A phenylalanine at the end of a helix lies at the heart of this site, among leucines, prolines and other aromatic side chains that make a largely nonpolar surface. It belongs to the target, a lipocalin-like domain-containing protein from Spirosoma, of which the sequence below may be a single domain. The binder is a helical miniprotein of 71 residues. All structures and binding effects described here are inferred by computation, not observed in experiments.

Target sequence: MKNLRSSRLFAWAIVIAIPIWFGSCKNDDNPVVATTTVEGSYKISALTIDPKALGLYTDVVAASKLFFNNSTCLNDITITFKTGGDATTDNPSSCQSLPVPVSTFTGIDATSKWTQSGNKLTITKGDGTKTEYTVLSTGTILGLQWQGTLNYPVPSATIYTYTMNLTKQ

Starting binder: QSLRERLEKILDALKEVETDKNFEDVLYIFATMSMDERVKEIFRDLLNRFKGGKTREEIKKDLEEYIKQAQ

Here is the predicted structure of the unmutated complex.
């Protein structure tokens, strides 16, 4: 039926990638386009959420500054997709005092694994949590889009679309 | 950024919130997650007042009083 009873456990414990699974995603491993690979090191240049979260914001980077006493954490991290399938996020000092890991907002922690098939990027965090991203662009700007719930600070079962632009270093 | 300036930005944000649920959620964020203890203390108080039955407009007026007193 149309009633999805949202539970806080669902929003906190469920892999964000599950809402993406509502689409019938056929994983066709051919062709793999090496020239469109995500490999590289990146800074976040934009992170947006749609529809507006809390009736308040679409710009997650700006909201993090409002909520976290002008923290520059989301500006300061470097996300790296290494040849061989390792993905890492560093831990600058601006992130160390936040109440949650930065991977709560990005889906990518310090010990993540990545795989790519066409425009589908799958990240598996160190705890086994998977997030599936649609690759919108590669090169100087890596554009990633995914669907998920709002996990922190107030969980919501509403499905949001996140878009992250990463500028290659 | 002075306490006054921070509280003014939060007030501006709260003016855009159109439901009691979202308003309570924003109060909760500042009451629990601000790295500025002065902000946390203020928003713990405002959250308690809101849960106690004050309206969103009354809470925004209470915040304006804190702003008047702030440096």
């Amino acid at each position: 039926m149309k009633n999805l009873r949202s539970s806080r456990l669902f929003a906190w414990a469920i892999v964000i990638a599950i809402p993406i699974w509502f689409g019938s995603c056929k994983n066709d491993d051919n062709p793999v386009v090496a020239t469109t690979t995500v490999e590289g090191s990146y800074k976040i240049s934009a992170l947006t959420i749609d529809p507006k979260a809390l009736g308040l914001y679409t710009d997650v980077v700006a909201a993090s500054k409002l909520f976290f006493n002008n923290s520059t954490c989301l500006n300061d991290i470097t996300i790296t997709f290494k040849t061989g399938g390792d993905a890492t996020t560093d831990n600058p000092s601006s992130c160390q005092s936040l109440p949650v890991p930065v991977s709560t907002f990005t889906g990518i922690d310090a010990t993540s694994k990545w795989t790519q098939s066409g425009n589908k990027l799958t990240i598996t965090k160190g705890d086994g949590t998977k997030t599936e991203y649609t690759v919108l662009s590669t090169g100087t700007i890596l554009g990633l889009q995914w669907q998920g719930t709002l996990n922190y600070p107030v969980p919501s079962a509403t499905i949001y679309t996140y878009t992250m632009n990463l500028t290659k270093q | 950024q002075s306490l006054r300036e921070r509280l003014e930005k939060i007030l501006d944000a709260l003016k855009e919130v159109e439901t009691d649920k979202n308003f309570e959620d924003v109060l909760y964020i500042f009451a629990t997650m601000s790295m500025d203890e002065r902000v946390k203390e203020i928003f713990r108080d405002l959250l308690n007042r809101f849960k106690g039955g004050k309206t969103r407009e009354e809470i925004k007026k209470d915040l304006e009083e804190y702003i008047k007193q702030a440096q």

The binder meets the target mainly through helix 2. Its N22, D25 and V26 gather around target L54, its I29 and F30 lie against target F67, and its M33 reaches target P99 and Y152. Helix 1 adds contacts from R6 and A13, and the loop after helix 2 adds M35. Each variant is made from the working design, the best so far, and compared with it.

## Variant 1: N22F, V26F, M35G

Binder N22 and V26 both touch target L54, and N22 also hydrogen-bonds to its backbone. Both become phenylalanine, while M35, which rests against target N69 and S97, becomes glycine. The predicted effect is negative, so the starting design stays.

F22 contacts target L54 and G55, F26 reaches L56 and F67, and G35 has no lasting contact. The added rings may fail to repay the lost hydrogen bond and loop packing, though the substitutions cannot be judged separately.

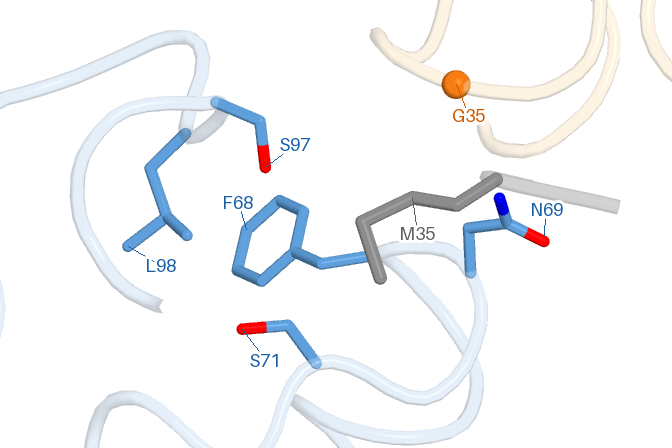
M35G beside target F68, N69, S71, S97 and L98, with the old side chain in gray, the new residue in orange and target residues in blue. Dashes in these pictures mark polar contacts in a single prediction; the description keeps to bonds found in a majority of the models.

## Variant 2: F30L

Leucine replaces binder F30, whose ring lies against target L66 and F67. Predicted affinity is lower, and phenylalanine is retained. L30 still touches F67 but no longer L66. Leucine is also hydrophobic, so the likely issue is shape and reach: the broad ring spans neighboring side chains that the smaller residue does not.

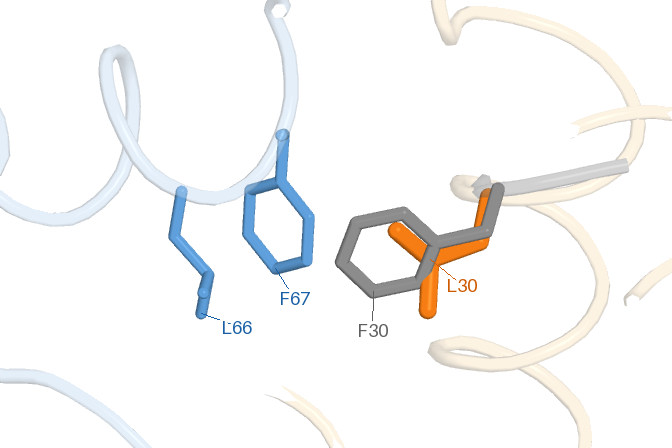
F30L with target L66 and F67.

## Variant 3: K9E, A13S, D25A

These substitutions alter binder K9, which grazes target L66; A13, which sits against L56; and D25, which contacts L54 and V154. The variant is expected to be a weaker binder and is set aside.

It cannot be placed reliably on the target, so there are no new contacts to read. A serine hydroxyl beside a leucine is one plausible cost, but the charge reversal or the shortening of D25 could matter as much.

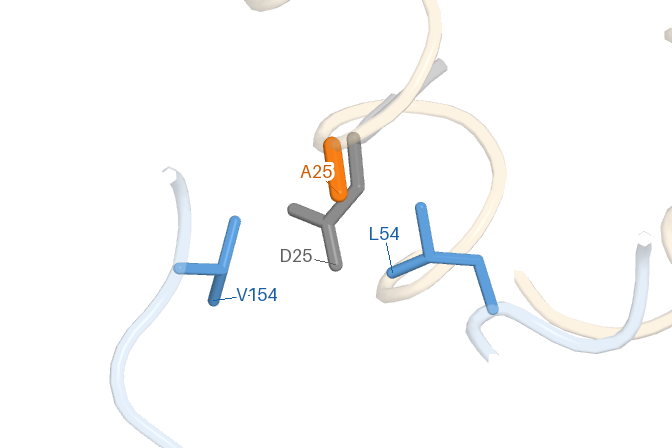
D25A with target L54 and V154.

## Variant 4: K21E

Binder K21 lies near target R8, another positive charge, and this substitution makes it negative. Predicted affinity is essentially unchanged, and the working design keeps lysine. E21 forms no persistent contact with the target. The apparent repulsion probably costs little, as is common for flexible charged groups screened by water.

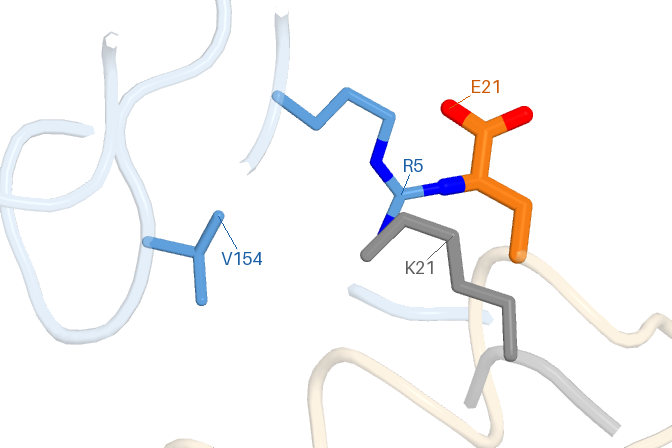
K21E with target R5 and V154.

## Variant 5: R6F, A13M, V26I

Binder R6, which touches and hydrogen-bonds to target N69, becomes phenylalanine. A13 and V26, against target L56 and L54 respectively, grow into methionine and isoleucine. Together they have a negative predicted effect, and none is kept.

No dependable bound arrangement emerges. Phenylalanine cannot reproduce arginine's hydrogen bond, and the larger residues might crowd the target's leucines, but neither explanation is tested alone.

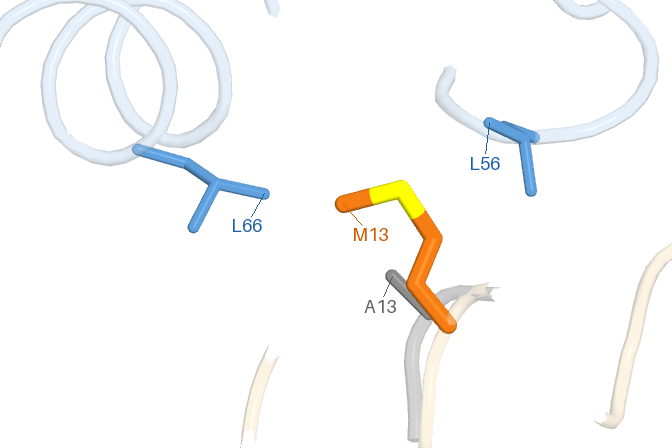
A13M with target L56 and L66.

## Variant 6: I29T

Threonine takes the place of binder I29, which contacts target F67 and P153. Predicted affinity is higher, and I29T enters the working design.

T29 touches the same residues, while elsewhere binder N22 loses its hydrogen bond to the backbone of target L54. These contacts do not explain the gain. Threonine keeps isoleucine's branched shape in a smaller, more polar form, which may let the helix settle more comfortably.

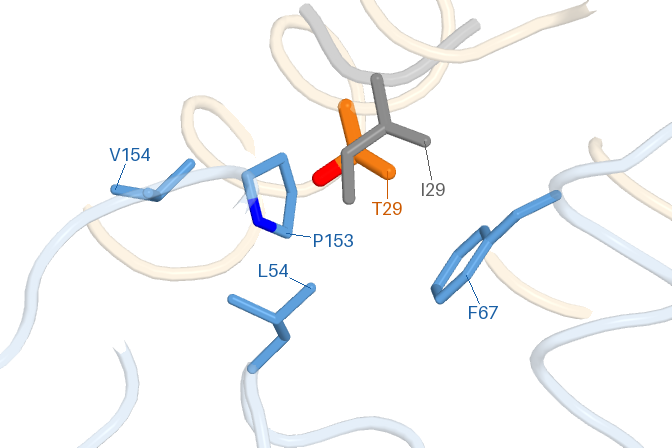
I29T among target L54, F67, P153 and V154.

## Variant 7: N22I

Binder N22, now resting against target L54 without the hydrogen bond, becomes isoleucine. The predicted effect is strongly negative, so asparagine stays.

The model finds no convincing placement for this variant. A nonpolar neighbor does not necessarily call for a nonpolar partner: the target's backbone is also close here, and its polar groups may be better served by an amide than by a branched hydrocarbon.

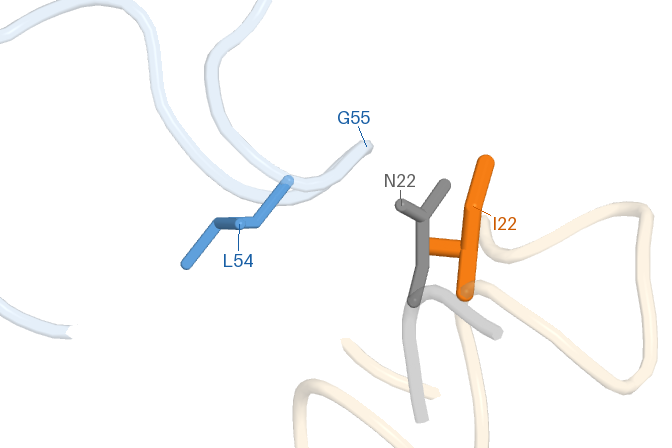
N22I with target L54 and G55.

## Variant 8: N22E

The same binder asparagine, beside target L54, is changed to glutamate. This variant is expected to be a much weaker binder and is dropped.

Its position on the target is uncertain. Polarity alone seems insufficient here, perhaps because glutamate is longer, carries a charge and lacks asparagine's ability to donate a hydrogen bond from its side chain.

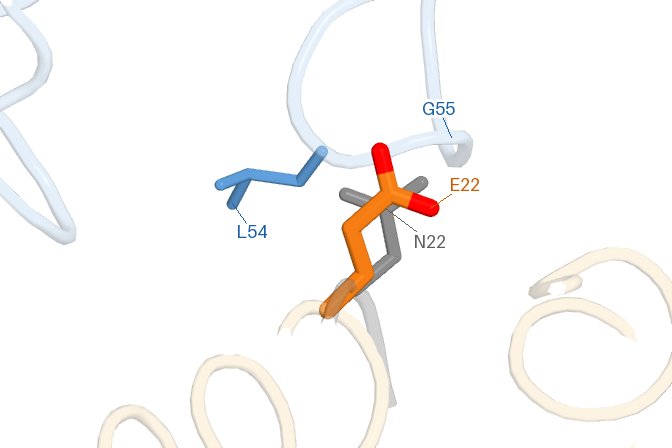
N22E with target L54 and G55.

## Variant 9: A13M, N22W, M35T

Binder A13, against target L56, becomes methionine, and N22, against L54, becomes tryptophan. Threonine replaces M35, which in the working design touches target F68, S97 and L98. Predicted affinity is far lower, and the working design is unchanged.

The complex is too uncertain to supply contacts. Losing N22 could be enough, given the preceding single substitutions, although A13M and M35T may contribute.

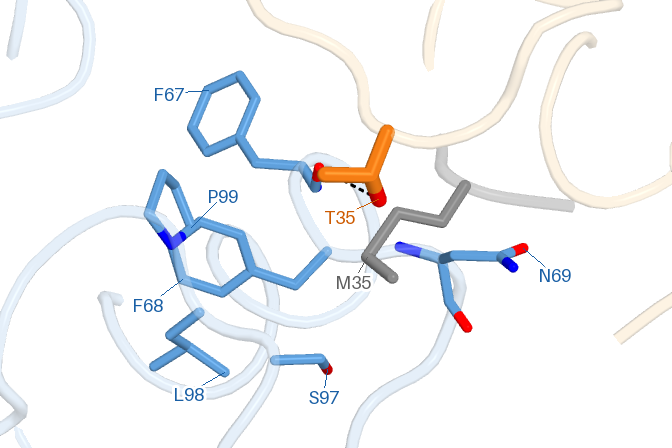
M35T with target F67, F68, N69, S97, L98 and P99.

## Variant 10: N22V

Valine, close to asparagine in size, replaces binder N22 at its contact with target L54. The result is a large negative predicted effect, and N22 remains.

Again no reliable binding geometry appears. Excess bulk is therefore unlikely to be the whole problem at this position. The shape and hydrogen-bonding capacity of the amide are more plausible requirements.

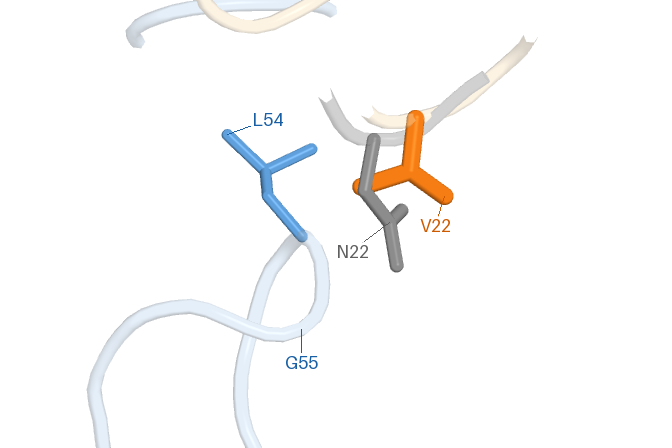
N22V with target L54 and G55.

## Variant 11: R6K, K9R, M33L

Each of these substitutions preserves chemical class. In the working design, binder R6 hydrogen-bonds to target N69, K9 brushes L66, and M33 leans on Y152. Predicted affinity is lower for the combination, which is not carried forward.

K6 keeps the bond to N69, R9 lightly touches target L66 and N70, and L33 contacts Y152 and P153. Nothing here clearly accounts for the decline, a reminder that touching more residues need not mean fitting better.

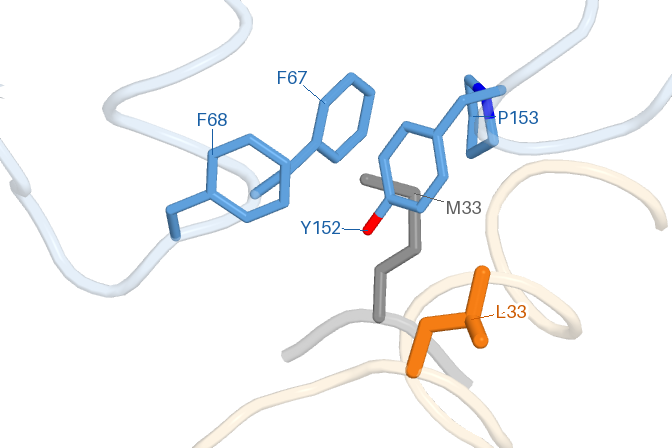
M33L with target F67, F68, Y152 and P153.

## Variant 12: M33D

Binder M33, a flexible nonpolar residue against target Y152, becomes a short, negatively charged aspartate. The variant is expected to be a stronger binder and becomes the working design.

D33 contacts target P99 and Y152 and forms a hydrogen bond with Y152. Tyrosine offers a hydroxyl as well as a ring, so a carboxylate can find a partner even in this hydrophobic neighborhood. That bond is a likely source of the gain, although the whole binder also shifts, and its D25 loses contact with target L54.

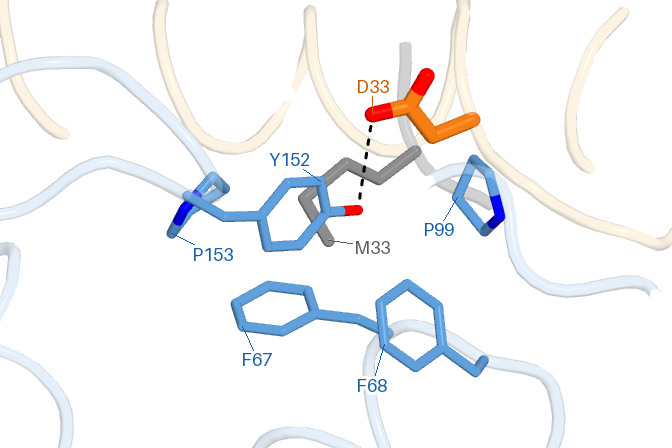
M33D with target F67, F68, P99, Y152 and P153.

## Variant 13: N22V alongside D33

In the shifted working design, binder N22 touches target L54 and once more hydrogen-bonds to its backbone. Valine is substituted in this new setting. Predicted affinity is much lower, and the substitution is discarded.

The variant has no well-defined position on the target. Valine's side chain cannot make the backbone bond, but it fares just as poorly in variant 10, where that bond is already absent, so asparagine's shape probably matters too.

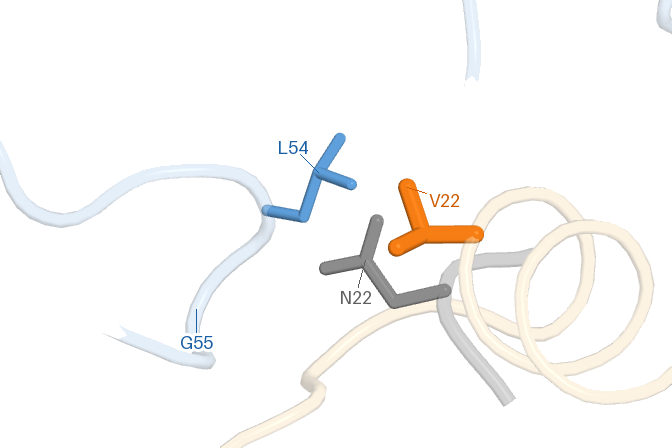
N22V beside target L54 and G55.

## Variant 14: D25R

Arginine replaces binder D25, which now contacts target V154. The predicted effect is sharply negative, and aspartate is kept.

R25 lies against target L54 instead, and binder A13 loses its contact with target L56. A change on helix 2 that reaches helix 1 suggests that the long, positive side chain disturbs how the binder sits. Length and charge change together, so either could be responsible.

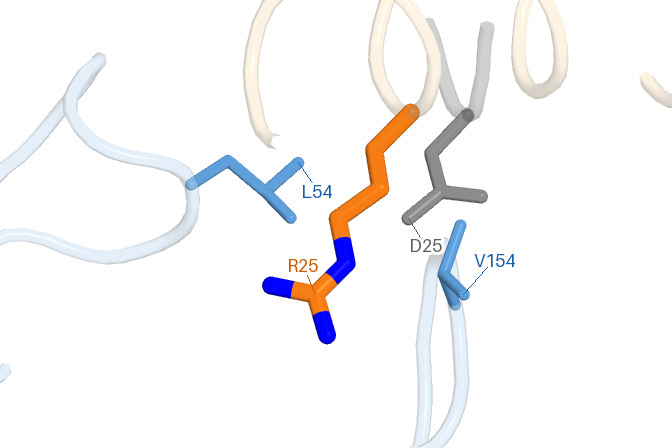
D25R with target L54 and V154.

## Variant 15: D33K

Binder D33, which touches target P99 and hydrogen-bonds to Y152, becomes lysine. A far weaker binder is expected, so D33 stays.

K33 still touches Y152, but its hydrogen bond goes to the backbone of target P153. The P99 contact disappears, as does that between binder A13 and target L56. Hydrogen bonds are apparently not interchangeable here: a short acceptor directed at Y152 seems to suit the site better than a long donor.

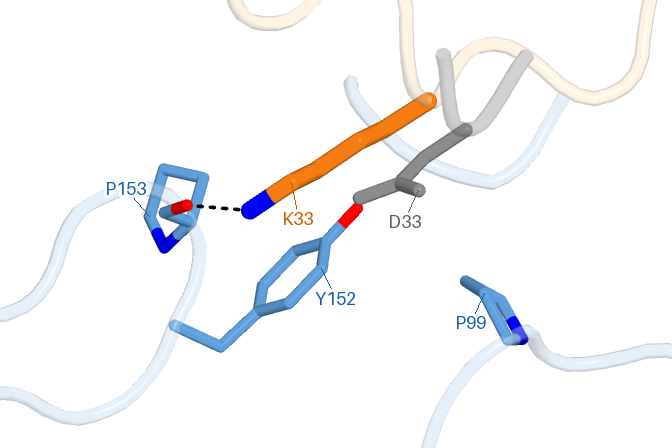
D33K with target P99, Y152 and P153.

## Variant 16: N22M

Methionine, flexible and unbranched, replaces binder N22, which touches target L54 and bonds to its backbone. Predicted affinity is far lower, and the working design keeps asparagine.

The model yields no trustworthy complex. Branching alone thus cannot explain the results at this position, which point toward a preference for a compact, neutral, polar side chain.

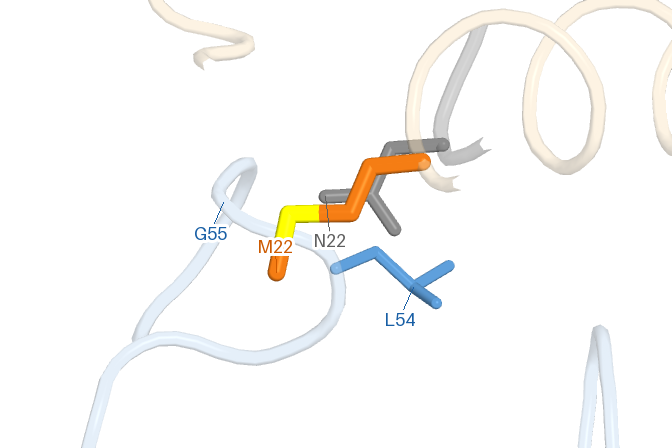
N22M with target L54 and G55.

## Variant 17: M35P

In the loop after helix 2, binder M35 contacts target F68 and S97. Changing it to proline has a positive predicted effect, and M35P joins the working design.

P35 keeps those contacts and adds target N69. Its ring offers a compact packing surface and restricts the backbone, which may hold the loop in a suitable shape. Glycine and threonine lack that ring, though their variants carry other substitutions and make imperfect comparisons.

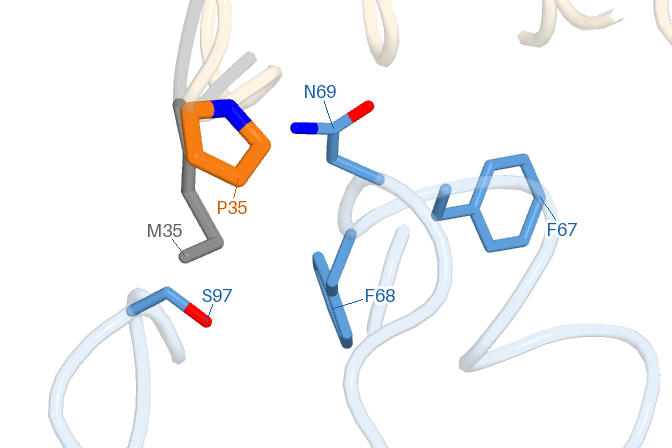
M35P with target F67, F68, N69 and S97.

## Variant 18: S34A, D36E, K60L

Binder S34 and D36, in the same loop, only skim target F67 and N69 respectively, while K60 on helix 4 has no sustained target contact. They become alanine, glutamate and leucine. Predicted affinity is higher, and all three substitutions are kept.

A34 still just grazes F67 and L60 stays out of contact, but E36 lies against N69 and hydrogen-bonds to it. Nearby, binder Q1 moves its hydrogen bond from target N70 to N69, and R6 trades its bond to N69 for bonds to the backbone of target L66 and F67. Glutamate's extra reach plausibly drives this rearrangement, but no variant isolates its contribution.

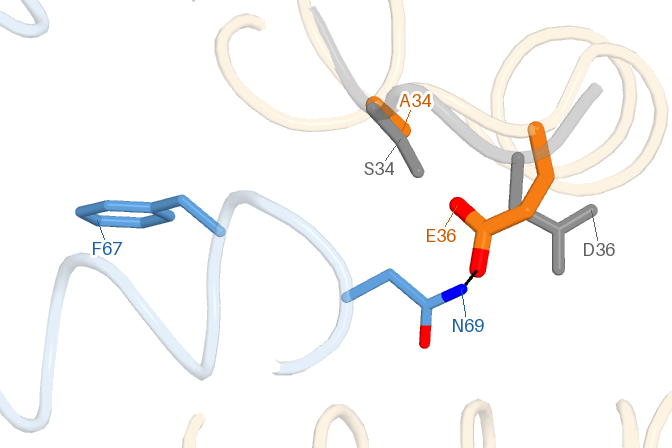
D36E and S34A with target F67 and N69.

## The resulting design

The best design overall carries I29T, M33D, S34A, M35P, D36E and K60L. It is expected to be a much stronger binder than the starting design, and its interface is modelled with confidence.

Final binder: QSLRERLEKILDALKEVETDKNFEDVLYTFATDAPEERVKEIFRDLLNRFKGGKTREEILKDLEEYIKQAQ

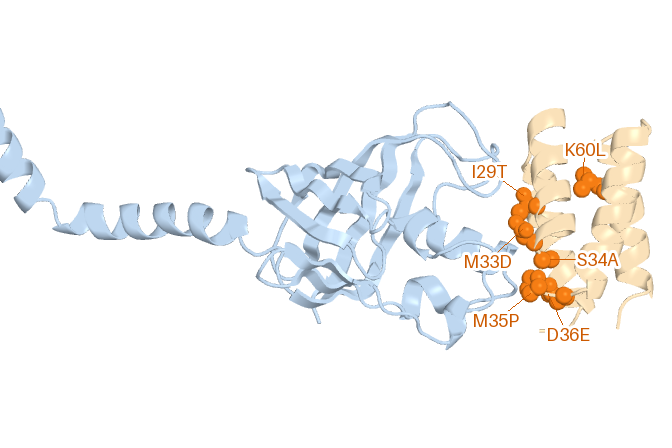
The whole final complex, with the target in pale blue, the binder in pale orange and the side chains that differ from the start as orange spheres.

## What this target wants from a binder

The predictions favor a nonpolar center with carefully placed polar residues around it. At the center, an aromatic ring at binder position 30 covers target L66 and F67, and threonine is preferred to isoleucine at 29, against F67 and P153. Binder V17 and V26 meet target L56 and L54, though neither is varied alone.

Along helix 2, the predictions favor short polar side chains: asparagine at 22 beside target L54, aspartate at 25 beside V154, and aspartate at 33 as a hydrogen-bond partner for Y152. Every variant that replaces N22 has lower predicted affinity, even though its backbone hydrogen bond comes and goes and is absent from the final model. In the following loop, the favored arrangement has proline at 35 against target F68 and N69, with binder E36 and Q1 bonding to N69 and R6 to the nearby helix backbone.

The predictions argue against hydrophobic residues or glutamate at 22, long positive side chains at 25 or 33, and trimming F30 to leucine. Although the site is largely nonpolar, they favor side chains of suitable length and hydrogen-bonding ability over added hydrophobic bulk.